Designing a minibinder against a TPM domain-containing protein

The site on this TPM domain-containing protein poses a mixed chemical problem. A beta strand offers backbone groups for hydrogen bonding, while the surface around it intermingles arginines, glutamates, aromatic rings and small hydrophobic side chains. A binder has to accommodate them all at close quarters.

Target sequence: MTVLRVLKHLLLPGWWGRRCFPAASLARIEAAIADSEARHGGELRFVVETALPLAYLRQGAAGSHERAVDLFAQLRVWDTEANTGILIYVLLADRRVEIVADRGIHAKVGEAAWQRLCRQMSDDFRQGNYESGALAALAEVTRLLETHVPPPADNPNELPDRPLLLD

The starting minibinder, 70 residues long: SEEIERLREEAEERFEEANKTGRPSVGVQWEFDGPMTLFIYFPDDNDLYQFDYDEDNNLLSVVKIEGYIQ

The two are predicted to dock like this:
């Protein structure tokens, strides 16, 4: 199992990421993030990675979560006043989604909200409908944030969070 | 089992004390049509709790990982 997983990460070419998330799809996801952040006080980041850097493979299943936590820190998703940053991370080689949320979100929405989000994304992603799955996830996260994280008094959408494709 | 329940309660108590222990984060991981895994990460202590669920959302295991991020 571990050897096969390492081979998948070594052999999956970077252009696969661009096929799953072409520039037009990333642009539509960026627009959705911008629209979302105008309606709440939270921070949303979306990252797609084709294959894990080798260092993260040493931890088995937990290694992709470590990557997501590192990205959460590197992209400063934690840097919100109400602890309401959310990172959505898609790892194509493992066919895996990671969501990392600051404590402010989890304390308000609970485990059931995460389970529902997982199911909504899984159907589209399993079928290869990546843009649709990403947009559906952003819509659900937006509903959660609108409910629990009101926008600040001056809430222009001046800094849209461009999605990243890491290959 | 009793160990699973003990670790679950430990993680929940630490999360409730979050203002005293730093800024914990919650992670959710799943393969595209697989069951959910929940992570609670405590950066001040560098401790991670991993909760694995089955396809019916029953908790299967809890593991504490110390020194999680290098």
């Amino acid at each position: 199992m571990t050897v096969l997983r390492v081979l998948k990460h070594l052999l999956l070419p970077g252009w696969w990421g661009r096929r799953c998330f072409p520039a037009a799809s990333l642009a539509r996801i960026e627009a959705a993030i911008a629209d979302s952040e105008a309606r709440h006080g939270g921070e949303l980041r979306f990252v797609v990675e084709t294959a894990l850097p080798l260092a993260y493979l040493r931890q088995g299943a937990a290694g992709s979560h470590e990557r997501a936590v590192d990205l959460f820190a590197q992209l400063r998703v934690w840097d919100t006043e109400a602890n309401t940053g959310i990172l959505i991370y898609v790892l194509l080689a493992d066919r895996r989604v990671e969501i990392v949320a600051d404590r402010g979100i989890h304390a308000k929405v609970g485990e059931a909200a995460w389970q529902r989000l997982c199911r909504q994304m899984s159907d589209d992603f399993r079928q290869g409908n990546y843009e649709s799955g990403a947009l559906a996830a952003l819509a659900e996260v937006t509903r959660l944030l609108e409910t629990h994280v009101p926008p600040p008094a001056d809430n222009p959408n001046e800094l849209p969070d461009r999605p990243l494709l890491l290959d | 089992s009793e160990e699973i329940e003990r670790l679950r309660e430990e993680a929940e108590e630490r999360f409730e004390e979050a203002n005293k222990t730093g800024r914990p984060s919650v992670g959710v991981q799943w393969e595209f049509d697989g069951p959910m895994t929940l992570f609670i990460y405590f950066p001040d202590d560098n401790d991670l709790y991993q909760f694995d669920y089955d396809e019916d959302n029953n908790l299967l295991s809890v593991v504490k990982i110390e020194g999680y991020i290098q």

Every structure and outcome here is computed, with predictions standing in for laboratory measurements. Each step mutates the reference, meaning the best design so far, and only an improvement replaces it. Mutations always belong to the binder.

Step 1 is N57T, in a loop where the asparagine rests against target Q115. Is predicted binding stronger or weaker?

Result: Much weaker. The variant cannot be placed on the target with confidence, and the asparagine's modest contact does not explain so large a drop.

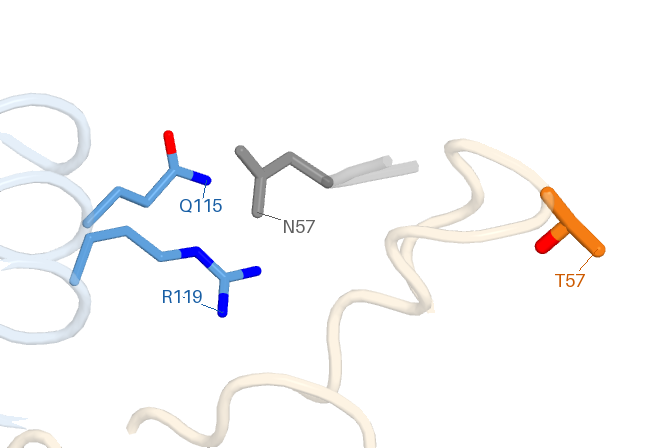
N57T laid onto the earlier design's pose, with the old side chain gray, the new one orange, and target Q115 and R119 blue. Only one of the repeated predictions is pictured each time, with dashes for its possible hydrogen bonds; some don't hold up in repeat predictions, and the text doesn't count them.

Step 2 is F39Y+I69F. F39, on the binder's second strand, touches target A62 and H65, while loop residue I69 touches target E66 and V69. Is the pair positive, negative or null for predicted affinity?

Result: Null, most likely. The tyrosine keeps target H65 and the phenylalanine keeps E66, suggesting some latitude in how this helix is covered.

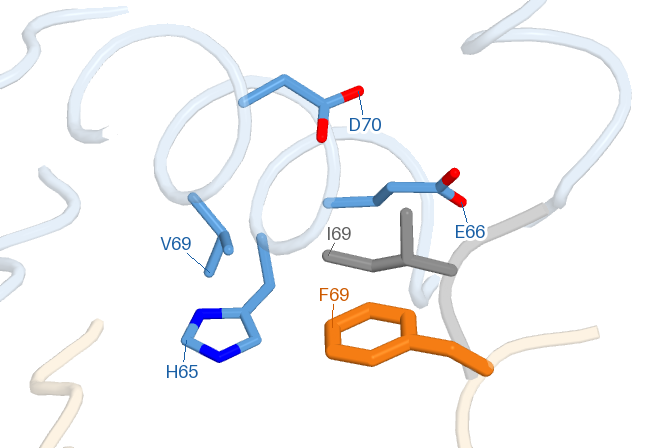
I69F with target H65, E66, V69 and D70.

Step 3 is E31M, replacing a first-strand glutamate that forms a salt bridge with target R96. Is this predicted to be a worse binder than the reference?

Result: Yes, far worse. No reliable bound structure emerges, so it is unclear whether the lost charge or the added hydrophobic group is responsible.

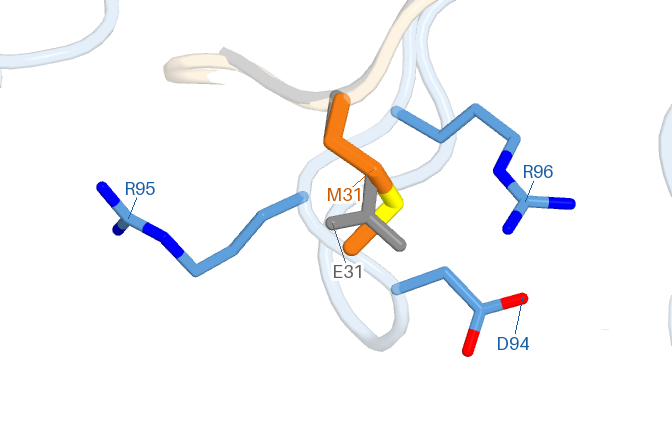
E31M with target D94, R95 and R96.

Step 4 is W30K. This first-strand tryptophan pairs its backbone with target V97 and presses against V97, I99, C118 and M121. Would the mutation be worth keeping?

Result: Yes, predicted binding improves greatly, and W30K enters the reference. The lysine preserves the backbone pairing, lies along target C118, R119 and S122, and hydrogen bonds to S122. Binder V28 also gains contact with target Q115 and C118. A slender chain with a polar tip may let the strand settle against this helix better than a bulky ring does.

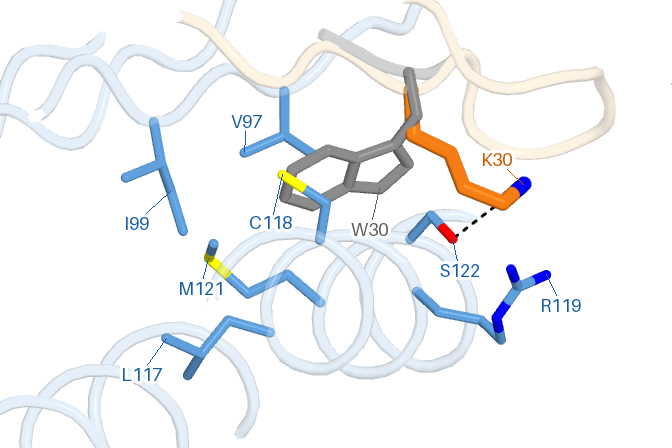
W30K with target V97, I99, C118, R119, M121 and S122.

Step 5 is V26Y. The valine, also on the first strand, pairs its backbone with target A101 and touches H106. Where does the variant land relative to the reference?

Result: On par in the prediction. The tyrosine retains those contacts, reaches target W114 and hydrogen bonds to E111. The cost of taking polar groups out of water may cancel the gain.

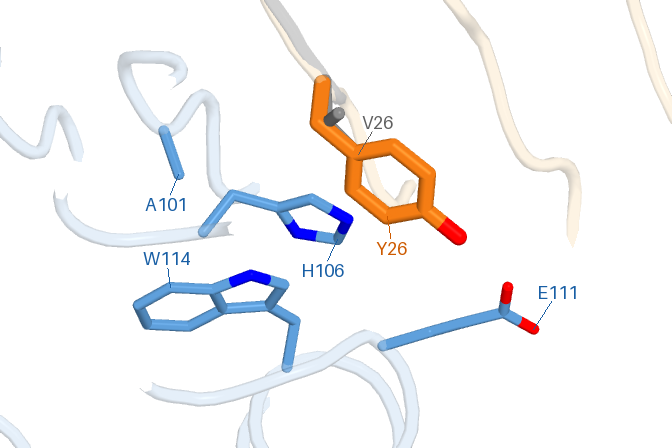
V26Y with target A101, H106, E111 and W114.

Step 6 is D33E, lengthening a loop aspartate that forms salt bridges with target R95 and R126. Is modelled binding stronger or weaker?

Result: Neither; about equal. The glutamate still leans on target R126 but loses the bridges, which suggests they contribute little on balance.

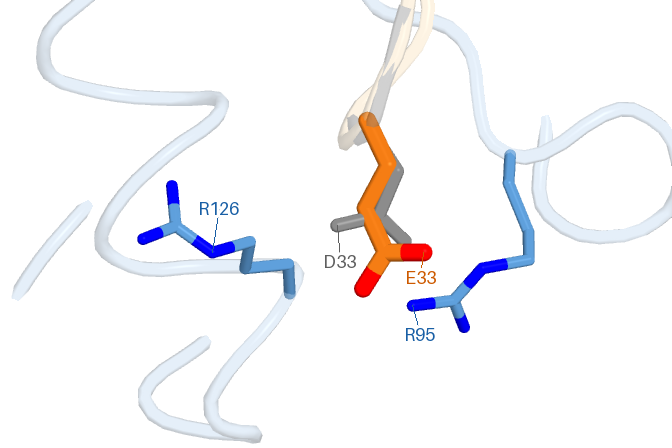
D33E with target R95 and R126.

Step 7 is F32W+T37I. Loop residue F32 makes a backbone hydrogen bond with target R95 and nestles among R95, R96, S122, F125 and R126. T37, on the second strand, only grazes target A61. Is the expected effect on affinity positive, negative or null?

Result: Probably null. The tryptophan extends to target L92 and Y130, the isoleucine remains peripheral, and binder K30 loses its hydrogen bond to target S122. The larger ring appears to fit without a net benefit.

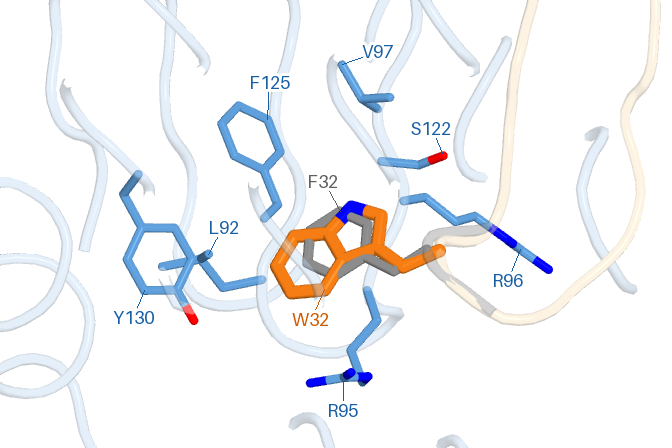
F32W with target L92, R95, R96, S122, F125 and Y130.

Step 8 is M36Q, on the second strand, where the methionine lies against target Q115 and R119. Is the variant a worse binder than the reference?

Result: No, it is predicted to bind about the same. The glutamine gives up target R119 but hydrogen bonds to the backbone of Q115, plausibly an even trade.

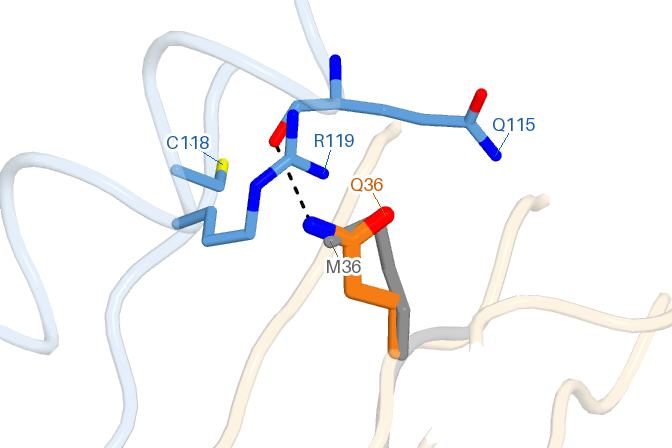
M36Q with target Q115, C118 and R119.

Step 9 is G27N+V28F, within the first strand. G27 has only glancing contacts, while V28 pairs its backbone with target I99 and touches W114, Q115 and C118. Would these mutations be worth adopting?

Result: No, predicted binding declines. The asparagine hydrogen bonds to target H65 and E98, and the phenylalanine reaches H106 and E111 but leaves C118. Binder Q29 loses its bond to the backbone of target A61. Extra bulk may shift the strand, though neither mutation can be blamed individually.

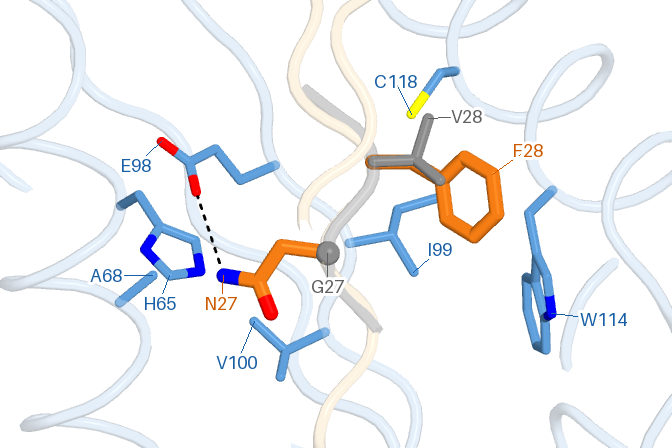
G27N+V28F with target H65, E98, I99, V100, W114 and C118.

Step 10 is V26Q+F32W. It alters the valine beside target A101 and H106, and the phenylalanine between target R95 and F125. Where does this pair land against the reference?

Result: Far below it, with no dependable binding arrangement predicted. Since F32W is tolerated in step 7, suspicion falls on V26Q. Glutamine may lack the hydrophobic surface and strand preference that valine and tyrosine share, but it is not tested alone.

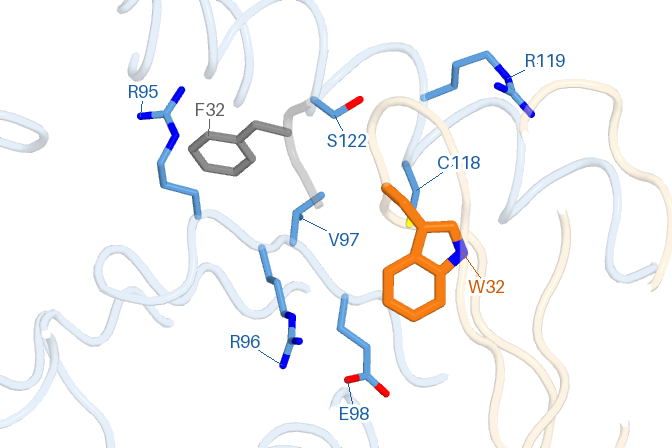
F32W laid onto the earlier design's pose, with target R95, R96, V97 and S122.

Step 11 is K30L, replacing the lysine that runs along target C118 and R119 and hydrogen bonds to S122. Is computed binding stronger or weaker?

Result: Weaker. The leucine keeps the backbone pairing and touches target C118 and R119, but neither it nor binder F32 contacts target S122. Like the tryptophan comparison, this suggests a preference for a flexible chain with a polar end. The hydrogen bond alone is unlikely to explain it, as step 7 loses that bond harmlessly.

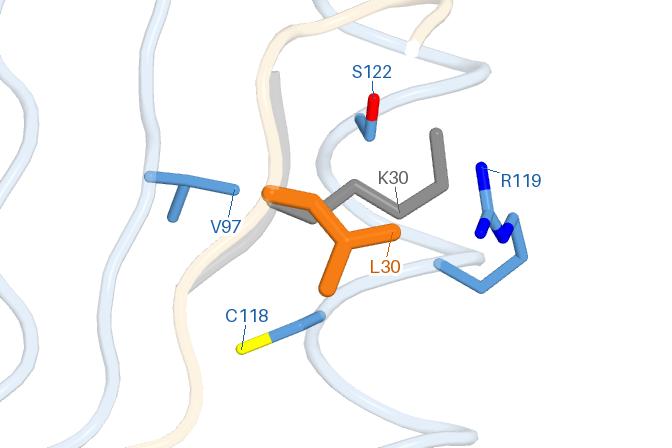
K30L with target V97, C118, R119 and S122.

Step 12 is F15Y+Y53R. F15, in the binder's first helix, rests on target R103 and H106, while third-strand Y53 just brushes target E111 and Q115. Does the pair rate as positive, negative or null for predicted affinity?

Result: Null, most likely. The arginine forms a salt bridge with target E111, while the new tyrosine keeps H106 and loses R103. These changes may offset each other, or each may matter little.

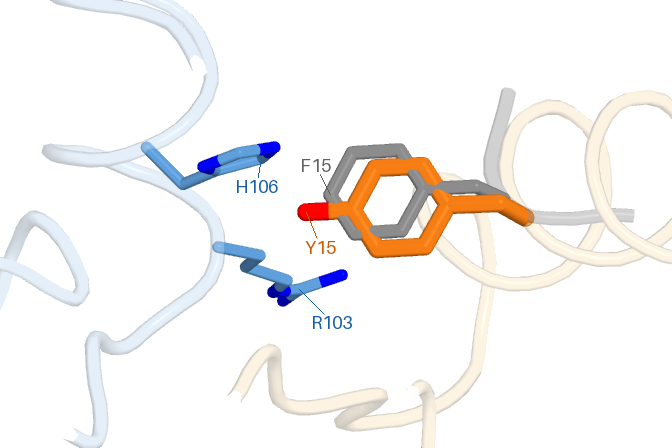
F15Y with target R103 and H106.

Step 13 is Q29F+F32W. First-strand Q29 hydrogen bonds to target S64, E98 and the backbone of A61, and F32 sits beside target R95 and F125. Is this a worse binder than the reference?

Result: Yes, it is predicted to bind far worse. The new phenylalanine touches target H65 and E98 but cannot supply those hydrogen bonds. The tryptophan sits much as in step 7, so losing the glutamine's polar network is the likelier cause.

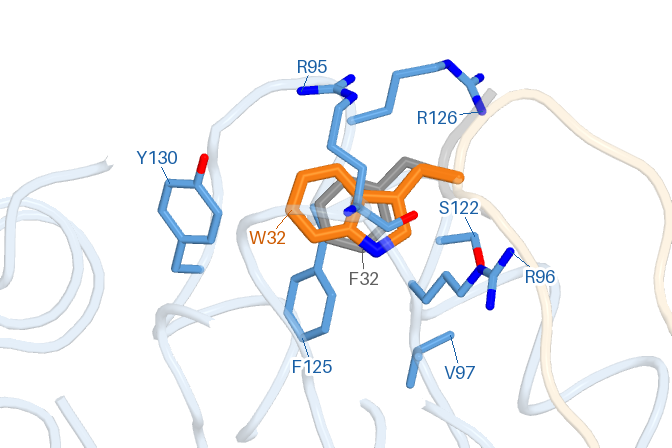
F32W with target R95, R96, S122, F125, R126 and Y130.

Step 14 is G27I+D33W. The glycine skims target H65 and E98 through V100, and the aspartate pairs with target R95 and R126. Would this combination be worth keeping?

Result: No, modelled binding falls sharply. The isoleucine meets target V69, and the tryptophan lies on R126 without salt bridges. Binder Q29 loses its bonds to target A61 and S64. As in step 9, filling position 27 may displace its neighbours, although D33W could also contribute.

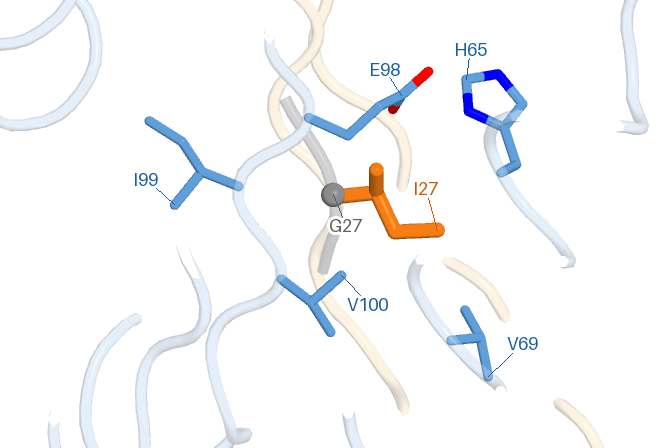
G27I with target H65, V69, E98, I99 and V100.

Step 15 is F32V, shrinking the residue surrounded by target R95, R96, S122, F125 and R126. Where does it land relative to the reference?

Result: On par, as modelled. The valine loses target R96 and F125 but preserves the backbone bond to R95, so an aromatic ring seems optional here.

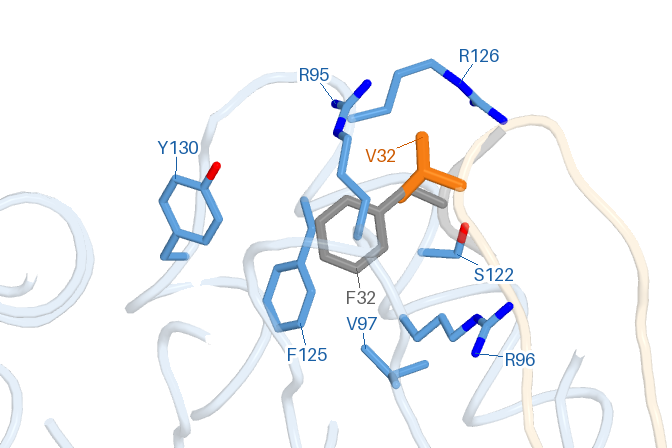
F32V with target R95, R96, S122, F125 and R126.

Step 16 is S25L, changing a first-strand serine that scarcely reaches target V100 and A101. Is predicted binding stronger or weaker?

Result: Stronger, and S25L joins W30K in the reference. The leucine fits against target F72, V100 and D102, probably covering a largely hydrophobic patch that serine is too small and polar to use.

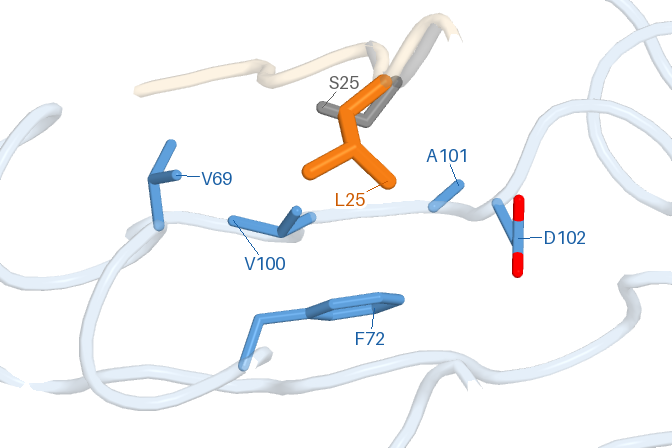
S25L with target V69, F72, V100, A101 and D102.

Step 17 is F32Y, adding a hydroxyl to the loop residue that contacts target R95, R96, S122, F125 and R126. Is that positive, negative or null for expected affinity?

Result: Most likely null. The tyrosine keeps the same neighbours and adds a hydrogen bond involving backbone with target R126. There seems to be room for the hydroxyl but little reward.

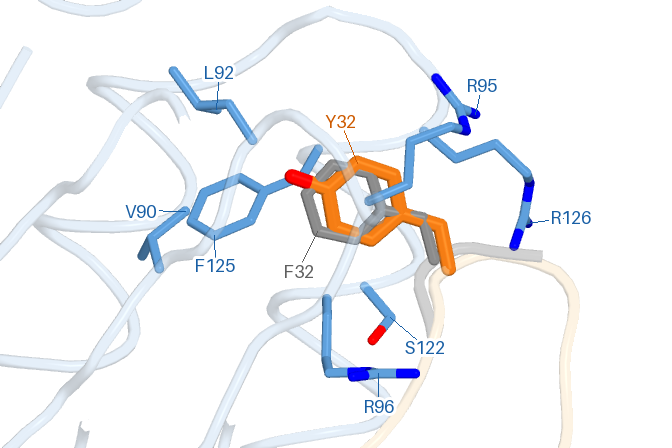
F32Y with target V90, L92, R95, R96, S122, F125 and R126.

Step 18 is F32W alone, enlarging that same ring between target R95 and F125. Is it a worse binder than the reference?

Result: No, predicted binding is about the same, despite added contact with target L92 and Y130. Although the reference now includes S25L, this supports the inference that V26Q and Q29F drive the losses in steps 10 and 13.

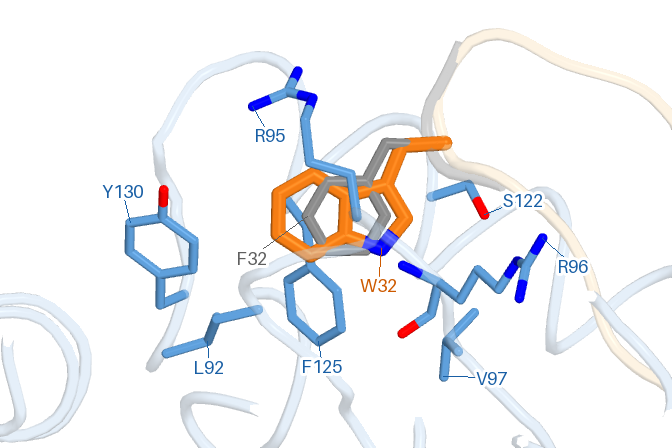
F32W with target L92, R95, R96, S122, F125 and Y130.

Step 19 is N19Q+E31K. N19, in the first helix, touches target R103, and E31 lies against target R96 in a salt bridge. Would the pair be worth adopting?

Result: Yes, predicted binding improves, and both mutations are kept. The glutamine makes a hydrogen bond involving backbone with target R103, and binder Q29 gains a bond to target R96. The lysine lies against that same arginine despite their like charges. Neither mutation can take sole credit, but the salt bridge appears dispensable, so its loss alone is a poor explanation for step 3.

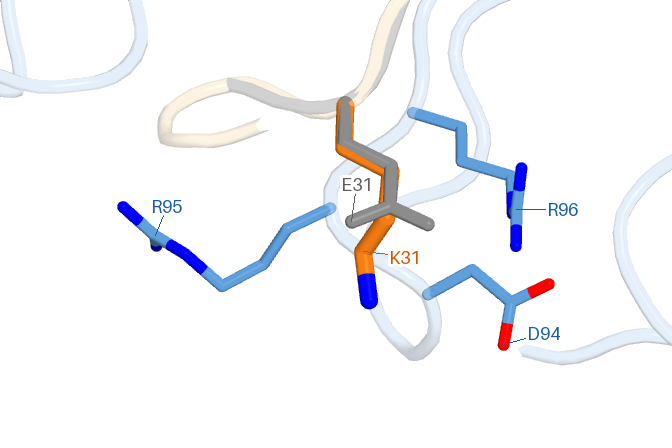
E31K with target D94, R95 and R96.

The best design overall is N19Q+S25L+W30K+E31K. It has a confidently modelled interface and is predicted to bind far better than the start.

Its sequence: SEEIERLREEAEERFEEAQKTGRPLVGVQKKFDGPMTLFIYFPDDNDLYQFDYDEDNNLLSVVKIEGYIQ

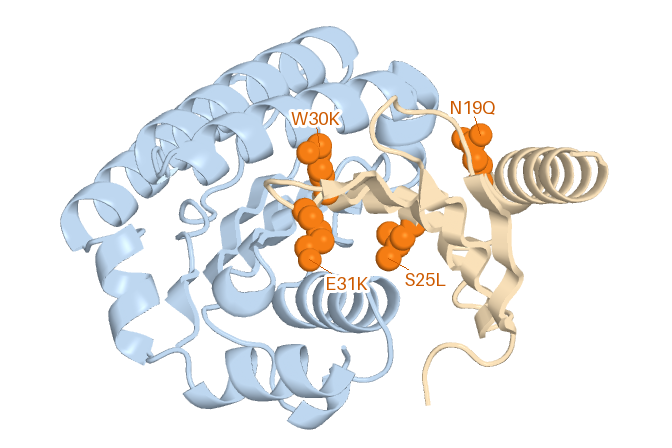
The final complex, with the target pale blue, the binder pale orange, and side chains that differ from the start as orange spheres.

The predictions favor a binder that extends the target's sheet, with backbone bonds from binder positions 26, 28, 30 and 32 to target A101, I99, V97 and R95. Along that stretch, they favor a hydrophobic leucine at 25 against target F72 and V100, valine or tyrosine at 26, a hydrogen-bonding glutamine at 29, and a flexible lysine at 30. Position 31 accommodates either charge, with lysine favored in combination with glutamine at 19. Position 32 accepts valine, phenylalanine, tyrosine or tryptophan.

The same predictions argue against tryptophan or leucine at 30, methionine at 31 and threonine at 57. Less certainly, because the evidence comes from paired mutations, they discourage added bulk at 27 and 28, glutamine at 26, phenylalanine at 29 and tryptophan at 33. Extra contacts often bring no predicted gain, and what this target appears to reward most is a well-seated strand whose side chains match the surface on either side.